A tryptophan, with a phenylalanine beside it, marks a largely helical site on the CRISPR type III-B/RAMP module-associated protein Cmr5 from Cyanophyceae. The starting design against it is a minibinder of 88 residues. All structures and effects here come from computation, not from experiment.

Target sequence, possibly one domain of the protein: MTVQVFDPRALAEPVYDTLSKLRQEYDKALANNIINKEQRDSHLKEQKNQAVELYTYLATWGLMRLKAEELALNKKNLNSNSSIKERVETSQYGKLEVVREFFECLKKLIPDSENKLELRNLSKMDVDEYLGIMGLGLAIAQEFSFWATAIYYDIKGDE

Starting binder: SNFYYSFNDKEFIKQIRQRVQLFYYIVEELSKDGKDSEEVKELLKIADKIQDIMEKNDDDDLDEETFEEIAKGFVKFMEKLFKLLKKQ

Backbone model:
């Protein structure tokens, strides 16, 4: 596999766009009275907490552990087509959304990516390829941390 | 209160100057491509404002209002950049 050297501008735009849209969906739901402020704030807090911690999580535990966490977080098999109300009522779904978006961003940087980031394929991957993908993942995670801090400035995270 | 003292807020602050340099790089490239000079000037003004704030303050002394101003500046820069790129 050839891992391309990324352009920082190419990473900032997708991460900013993804997090901005992720937040906006719930801001609109509040504005339309689908959810209340407490529900919106709690859900955005989950998103912020996961996004700002991605780099440390990845640097500490690695990509395979983060993928396993994605699977563990998906307790009710919800997705973006599930109702907003069900999503905010499901504990840790905000964190799942962010982990999913992280892997979607990472997929865009990897040739033939569709199956490579599945847990079973990560465990069998050539070491040099795995480490290259880890490097890309760490760069993306740093972008998530930075943009989540900016985009969610008004949401108090843990600590 | 010192809302900007969280670990993640401190990590954000460490990156501000570096990230502003990327904004200046983007502005320079847009200028070379002959993009709309008024919109490029607006992007430059946002970057200059953030840079000016950082020149006048120590990283450890940012208050909540100043932190918010910087965060909003980063978001505003990206919003205007996206609008400019979509007009192409």
């Amino acid at each position: 596999m050839t891992v391309q050297v990324f352009d920082p501008r190419a990473l900032a735009e997708p991460v900013y766009d993804t997090l901005s849209k992720l937040r906006q969906e719930y801001d609109k739901a509040l504005a339309n009275n689908i959810i209340n402020k407490e529900q919106r704030d709690s859900h955005l807090k989950e998103q912020k907490n996961q996004a700002v911690e991605l780099y440390t999580y990845l640097a500490t535990w690695g990509l395979m552990r983060l993928k396993a966490e994605e699977l563990a977080l998906n307790k009710k098999n919800l997705n973006s087509n599930s109702s907003i109300k069900e999503r905010v009522e499901t504990s840790q779904y905000g964190k799942l959304e962010v982990v999913r978006e992280f892997f979607e961003c990472l997929k865009k940087l990897i040739p033939d990516s569709e199956n490579k980031l599945e847990l079973r394929n990560l465990s069998k991957m050539d070491v040099d390829e795995y480490l290259g993908i880890m490097g890309l993942g760490l760069a993306i995670a740093q972008e998530f941390s930075f943009w989540a801090t900016a985009i969610y400035y008004d949401i108090k995270g843990d600590e | 209160s010192n809302f900007y003292y969280s670990f993640n807020d401190k990590e954000f602050i460490k990156q501000i100057r570096q990230r502003v340099q990327l904004f200046y790089y983007i502005v320079e490239e847009l200028s070379k491509d002959g993009k709309d000079s008024e919109e490029v000037k607006e992007l430059l003004k946002i970057a200059d404002k953030i840079q000016d704030i950082m020149e006048k303050n120590d990283d450890d002394d940012l208050d909540e209002e100043t932190f918010e101003e910087i965060a909003k500046g980063f978001v505003k820069f990206m919003e205007k950049l996206f609008k400019l790129l979509k007009k192409q």

The binder's Phe74 rests on that aromatic pair, target Trp147 and Phe146, while other residues of helix 3 reach target Tyr16, Ala150 and Tyr153. From helix 1, Phe12 and Gln15 also meet Phe146, and Arg19 forms a salt bridge with target Glu143. Each variant is made from the baseline, the best design so far.

## Variant 1

L22M + V75F is predicted to bind far more weakly. In the baseline, binder Leu22 touches target Pro8, and Val75 fits among target Tyr16, Ala150 and Ile151. The variant has no reliable placement on the target. A phenyl ring may be too large for the valine's space, though Met22 could share the blame.

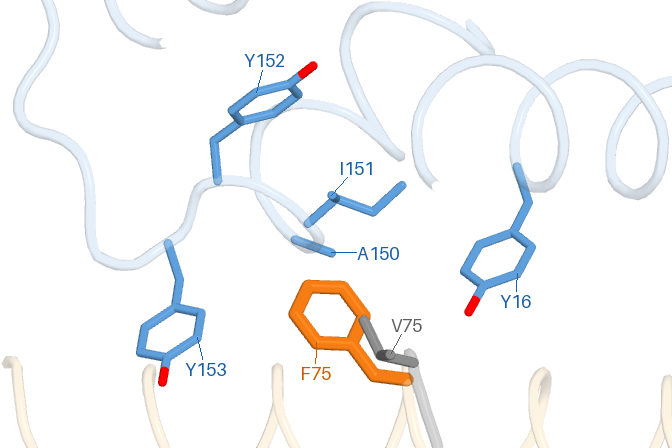
V75F overlaid on the earlier pose near target Tyr16, Ala150 and Ile151, with the old side chain gray, the new one orange and target residues blue. These views use one predicted model apiece and draw its polar contacts as dashes; a bond that most other predictions lack is treated as absent in the text.

## Variant 2

With F7W + Q15R + F23V, predicted binding is much weaker. Binder Phe7 lies in a loop without a steady partner, while in helix 1 Gln15 leans on target Phe146 and Phe23 grazes Trp147. Disturbing the cover over both aromatic rings is a possible cause, but the new complex is too uncertain to tell.

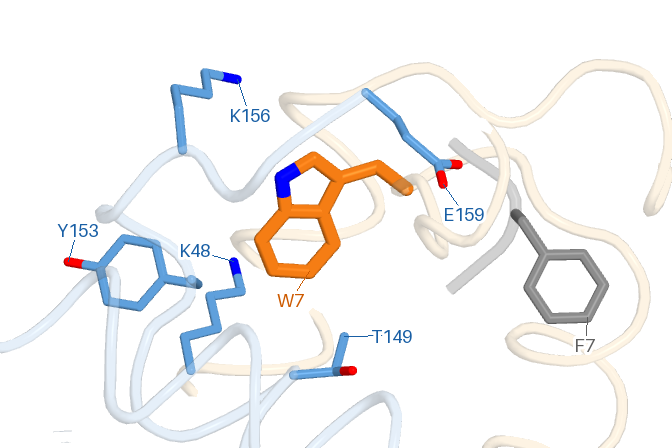
F7W overlaid on the earlier pose, with target Thr149, Tyr153 and Lys156.

## Variant 3

F3R + K72N is expected to hurt. Binder Lys72 in helix 3 lies against target Tyr153, which the shorter asparagine hardly reaches. The loop also gives up the faint contact of Phe3 with target Lys156. Lysine's long hydrocarbon stem probably suits the tyrosine ring, although the two effects cannot be separated.

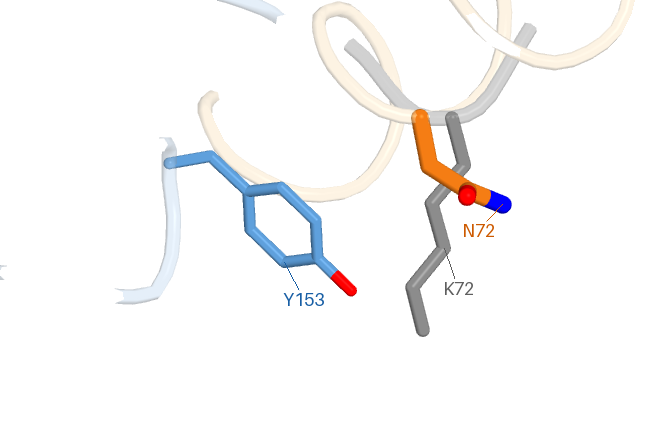
K72N beside target Tyr153.

## Variant 4

F3E + F12V + Q15V is predicted to be severely damaging, and no dependable binding geometry emerges. Binder Phe12 normally covers target Phe146, Thr149 and Ala150, with Gln15 also on Phe146. Valines have less reach and sit less comfortably in a helix, so they plausibly leave this patch exposed. The new charge in the loop may contribute too.

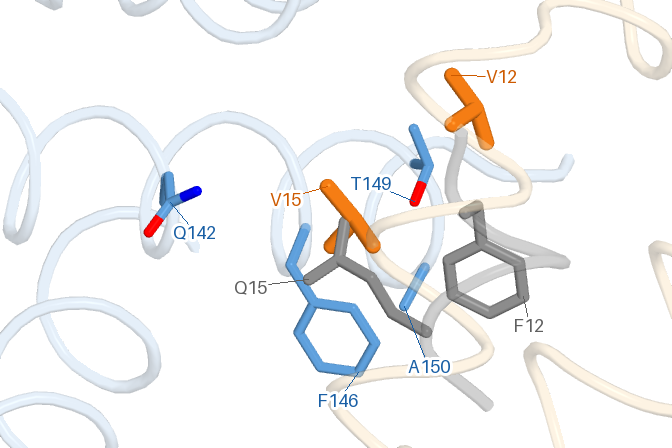
F12V + Q15V facing target Gln142, Phe146, Thr149 and Ala150.

## Variant 5

For Y25F + A71V, predicted binding is far weaker. Binder Tyr25 contacts target Arg9 in the baseline, and Ala71 sits against target Ala150. The variant's contacts cannot be established. Facing alanines suggest a close approach with little room for a branched valine, but the lost tyrosine hydroxyl is not ruled out.

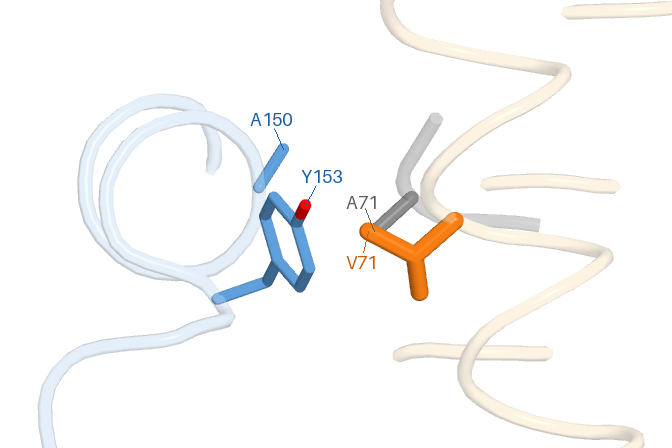
A71V next to target Ala150 and Tyr153.

## Variant 6

K56N + V75I is predicted to bind more tightly and becomes the baseline. Binder position 56, in helix 2, has no lasting target contact before or after. Ile75 keeps the valine's contact with target Ala150 but trades Tyr16 and Ile151 for Tyr153, and binder Glu79 gains a hydrogen bond to Tyr16. One extra carbon may seat helix 3 better, though an indirect effect of Asn56 remains possible.

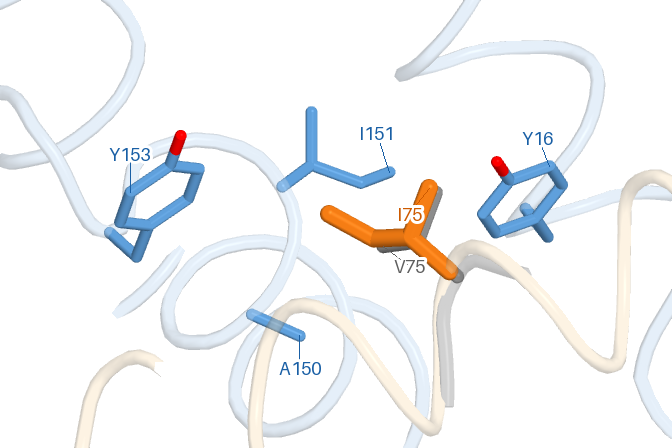
V75I among target Tyr16, Ala150, Ile151 and Tyr153.

## Variant 7

Q15M + I26F + I75F is expected to hurt badly. It alters the binder residues resting on target Phe146 (Gln15), Pro8 (Ile26), and Ala150 and Tyr153 (Ile75), and the binder no longer settles convincingly. Both variants with Phe75 fare poorly, which fits a size limit there without proving one.

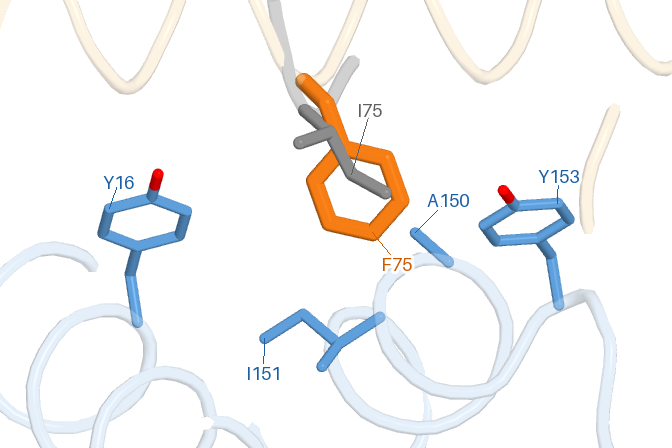
I75F with target Tyr16, Ala150, Ile151 and Tyr153.

## Variant 8

F7M + Q15M + E79R is predicted to bind much more weakly, with no trustworthy pose. Binder Glu79 hydrogen-bonds to target Tyr16 in the baseline, and arginine cannot accept a hydrogen bond as a carboxylate does. That loss may matter, as may changing Gln15 over target Phe146. Phe7 has no stable contact to lose.

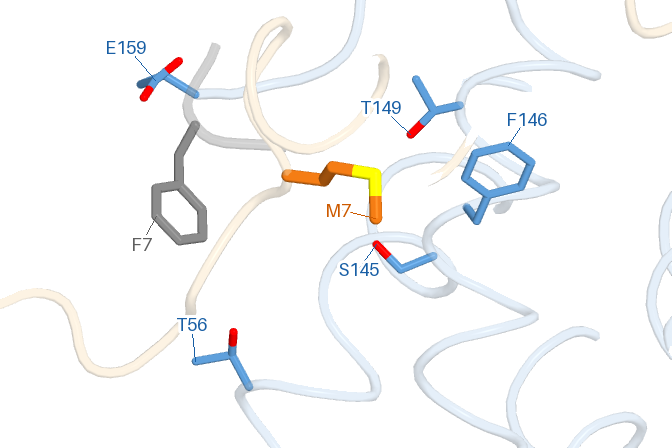
F7M overlaid on the earlier pose, near target Thr56, Phe146 and Thr149.

## Variant 9

A71N + E79A + F82M is predicted to be highly damaging. All three replacements fall on helix 3, and the resulting pose is unresolved. Asn71 may crowd target Ala150 and Tyr153, Ala79 cannot keep the side-chain hydrogen bond to Tyr16, and Met82 removes a ring that lies across target Glu13, Tyr16 and Asp17. Any of these could contribute.

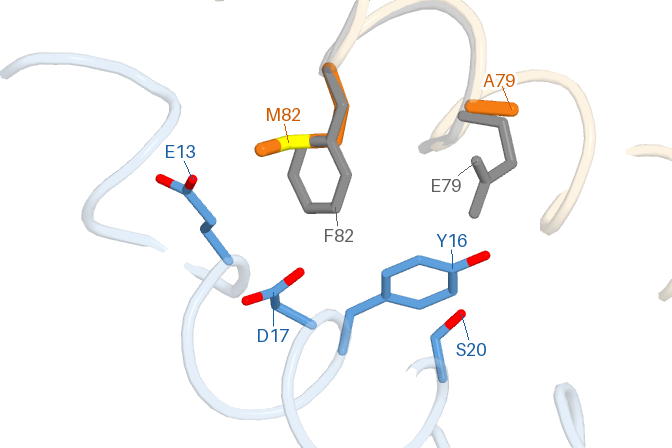
E79A + F82M overlaid on the earlier pose, with target Glu13, Tyr16 and Asp17.

## Variant 10

After F74W + M78I, predicted binding is much weaker. In the baseline both binder residues touch target Trp147, with Phe74 also on Phe146 and Met78 on Tyr16. A larger ring and a stiffer, branched chain may fit this hydrophobic center poorly, although there is no credible structure to confirm it.

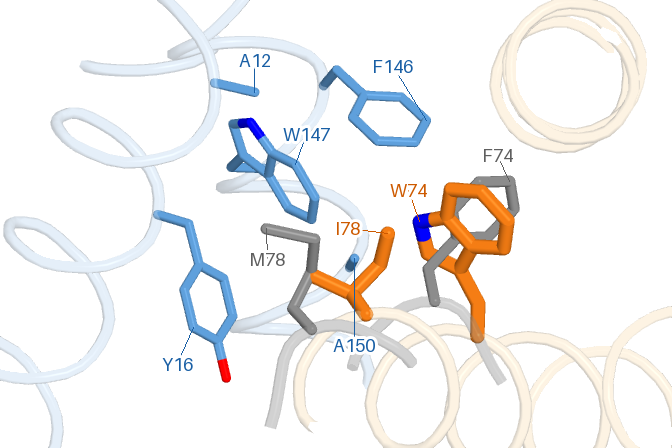
F74W + M78I around target Tyr16, Phe146 and Trp147.

## Variant 11

V27I + L85E is predicted to be advantageous, and both replacements are carried forward. Binder Leu85 only rests against target Arg9, whereas Glu85 forms a salt bridge with it. That pairing seems to outweigh the nearby like charge of target Glu13. Binder Tyr25 also gains contact with target Pro8, and Met78 with Glu13. Position 27 stays off the interface, but could act through the binder's own packing.

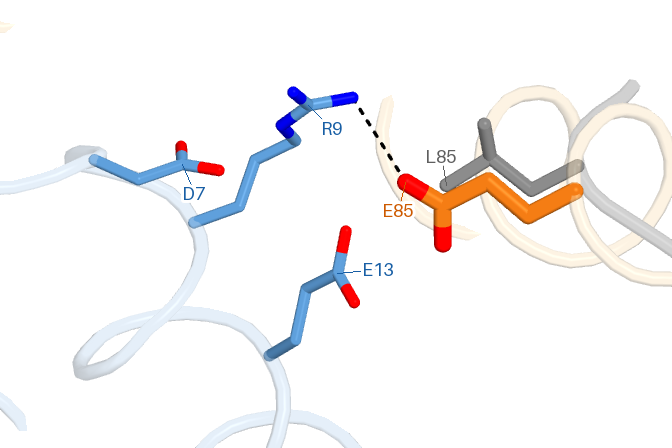
L85E near target Asp7, Arg9 and Glu13.

## Variant 12

R19H + K87A is predicted to be tolerated with no clear gain, so the baseline stands. Binder His19 exchanges the salt bridge to target Glu143 for a hydrogen bond, keeps Phe146 and adds Trp147. Position 87 has no regular partner either way.

The pose shifts: binder Glu11 hydrogen-bonds to target Gln142 and Phe67 meets Thr149 and Tyr153, while Asn8 leaves target Val52 and Phe12 and Ile75 leave Ala150. Gains and losses appear to cancel.

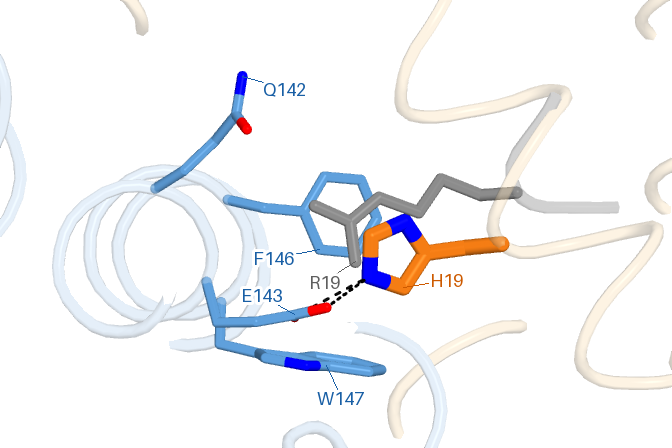
R19H with target Gln142, Glu143, Phe146 and Trp147.

## Variant 13

R19K + A71S + F82L leaves predicted binding about unchanged and is not kept. Binder Lys19 preserves the salt bridge to target Glu143 and reaches Trp147. Ser71 still meets target Ala150 and Tyr153, Leu82 retains the phenylalanine's partners, and Phe67 picks up Thr149. Each replacement seems to conserve the useful property: charge, smallness or hydrophobic bulk.

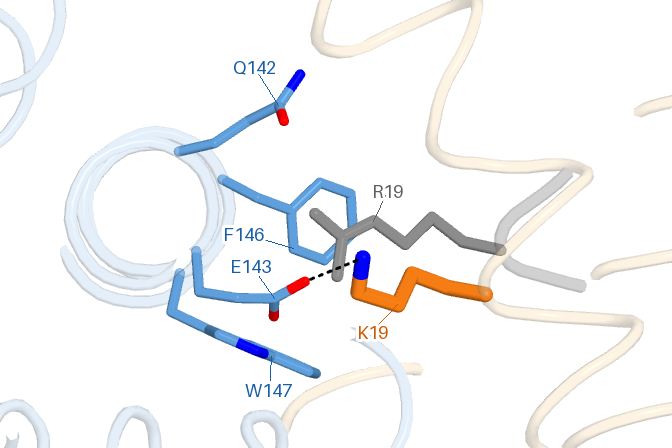
R19K beside target Glu143, Phe146 and Trp147.

## Variant 14

Q15A + A71E + L81W is expected to hurt greatly, and the binder's position becomes uncertain. Ala15 shortens a side chain that reaches target Phe146, Glu71 brings bulk and charge toward Ala150 and Tyr153, and Trp81 enlarges a residue that only brushes Glu13. Crowding at position 71 would fit the valine, asparagine and serine results, though none of them isolates it.

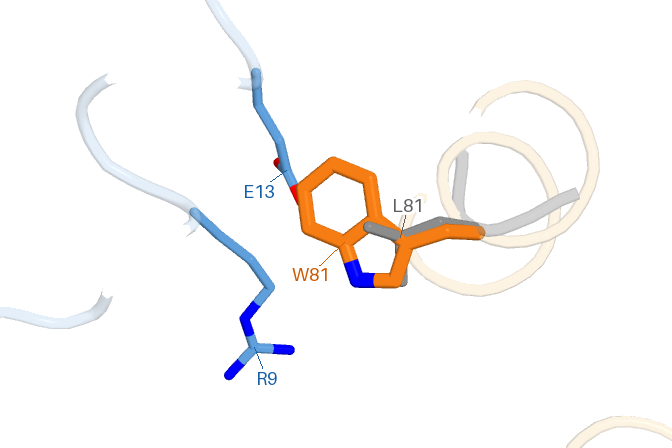
L81W overlaid on the earlier pose, by target Arg9 and Glu13.

## Variant 15

With Y25I + I26M, predicted binding is about the same, and the baseline is retained. Binder Ile25 loses the tyrosine's contact with target Pro8, while Met26 stays on Arg9. The salt bridge from binder Glu85 to Arg9 also disappears. The contacts do not explain why these losses cost so little.

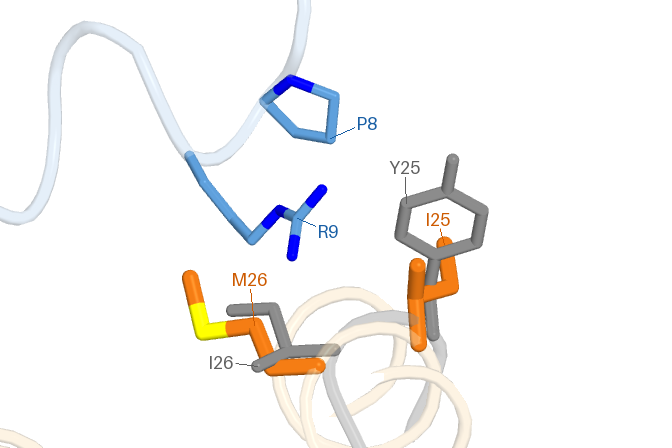
Y25I + I26M next to target Pro8 and Arg9.

## Variant 16

R19H + L22D + Y25I is predicted to bind more tightly and becomes the baseline. Binder His19 again swaps the salt bridge for a hydrogen bond to target Glu143, and lies against Glu143, Phe146 and Trp147. Asp22 and Ile25 touch target Pro8, as their predecessors do.

As the pose shifts, binder Gln15 gains target Gln142 and Phe67 gains Thr149 and Tyr153, while Asn8 releases Val52 and Phe12 and Ile75 release Ala150. His19 and Ile25 each appear earlier in neutral variants, so the benefit may come from Asp22 or from the combination.

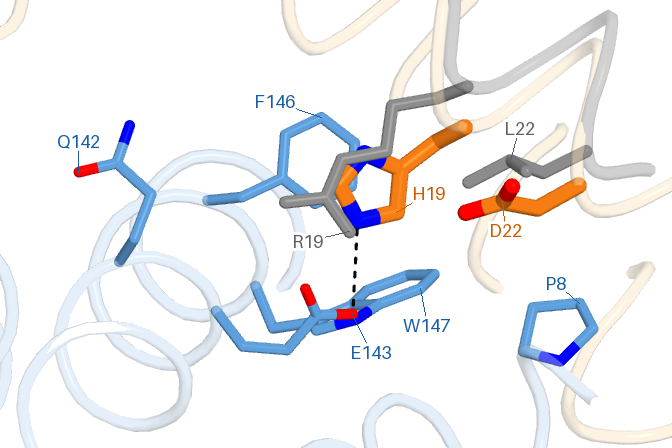
R19H + L22D with target Pro8, Glu143, Phe146 and Trp147.

## The best design

Variant 16 is the best overall, with predicted binding far stronger than at the start. It carries R19H + L22D + Y25I + V27I + K56N + V75I + L85E.

Final binder: SNFYYSFNDKEFIKQIRQHVQDFYIIIEELSKDGKDSEEVKELLKIADKIQDIMENNDDDDLDEETFEEIAKGFIKFMEKLFKLEKKQ

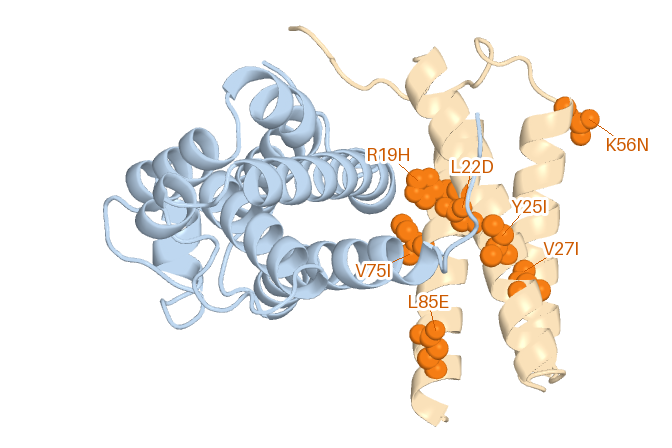
The whole final complex, with the target pale blue, the binder pale orange and side chains that differ from the start as orange spheres.

## What this target wants

The predictions favor a hydrophobic cover over target Phe146 and Trp147, supplied by binder Phe12, Phe23, Phe74 and Met78 and edged by Gln15. Position 19 suits a polar partner for target Glu143, whether arginine, lysine or histidine.

Along helix 3, they favor alanine or serine at 71, a long side chain at 72 against target Tyr153, and a medium aliphatic residue such as isoleucine at 75. Target Tyr16 is served by a hydrogen bond from binder Glu79 and by phenylalanine or leucine at 82. Near target Pro8 and Arg9, the favored binder set is Asp22, Ile25, Ile26 and Glu85, although the Glu85 salt bridge appears dispensable.

The warnings are inferences from combined replacements. The predictions argue against an aromatic ring at 75, residues larger than serine at 71, shrinking Phe12, replacing Gln15 or Glu79, and reshaping Phe74 and Met78 together.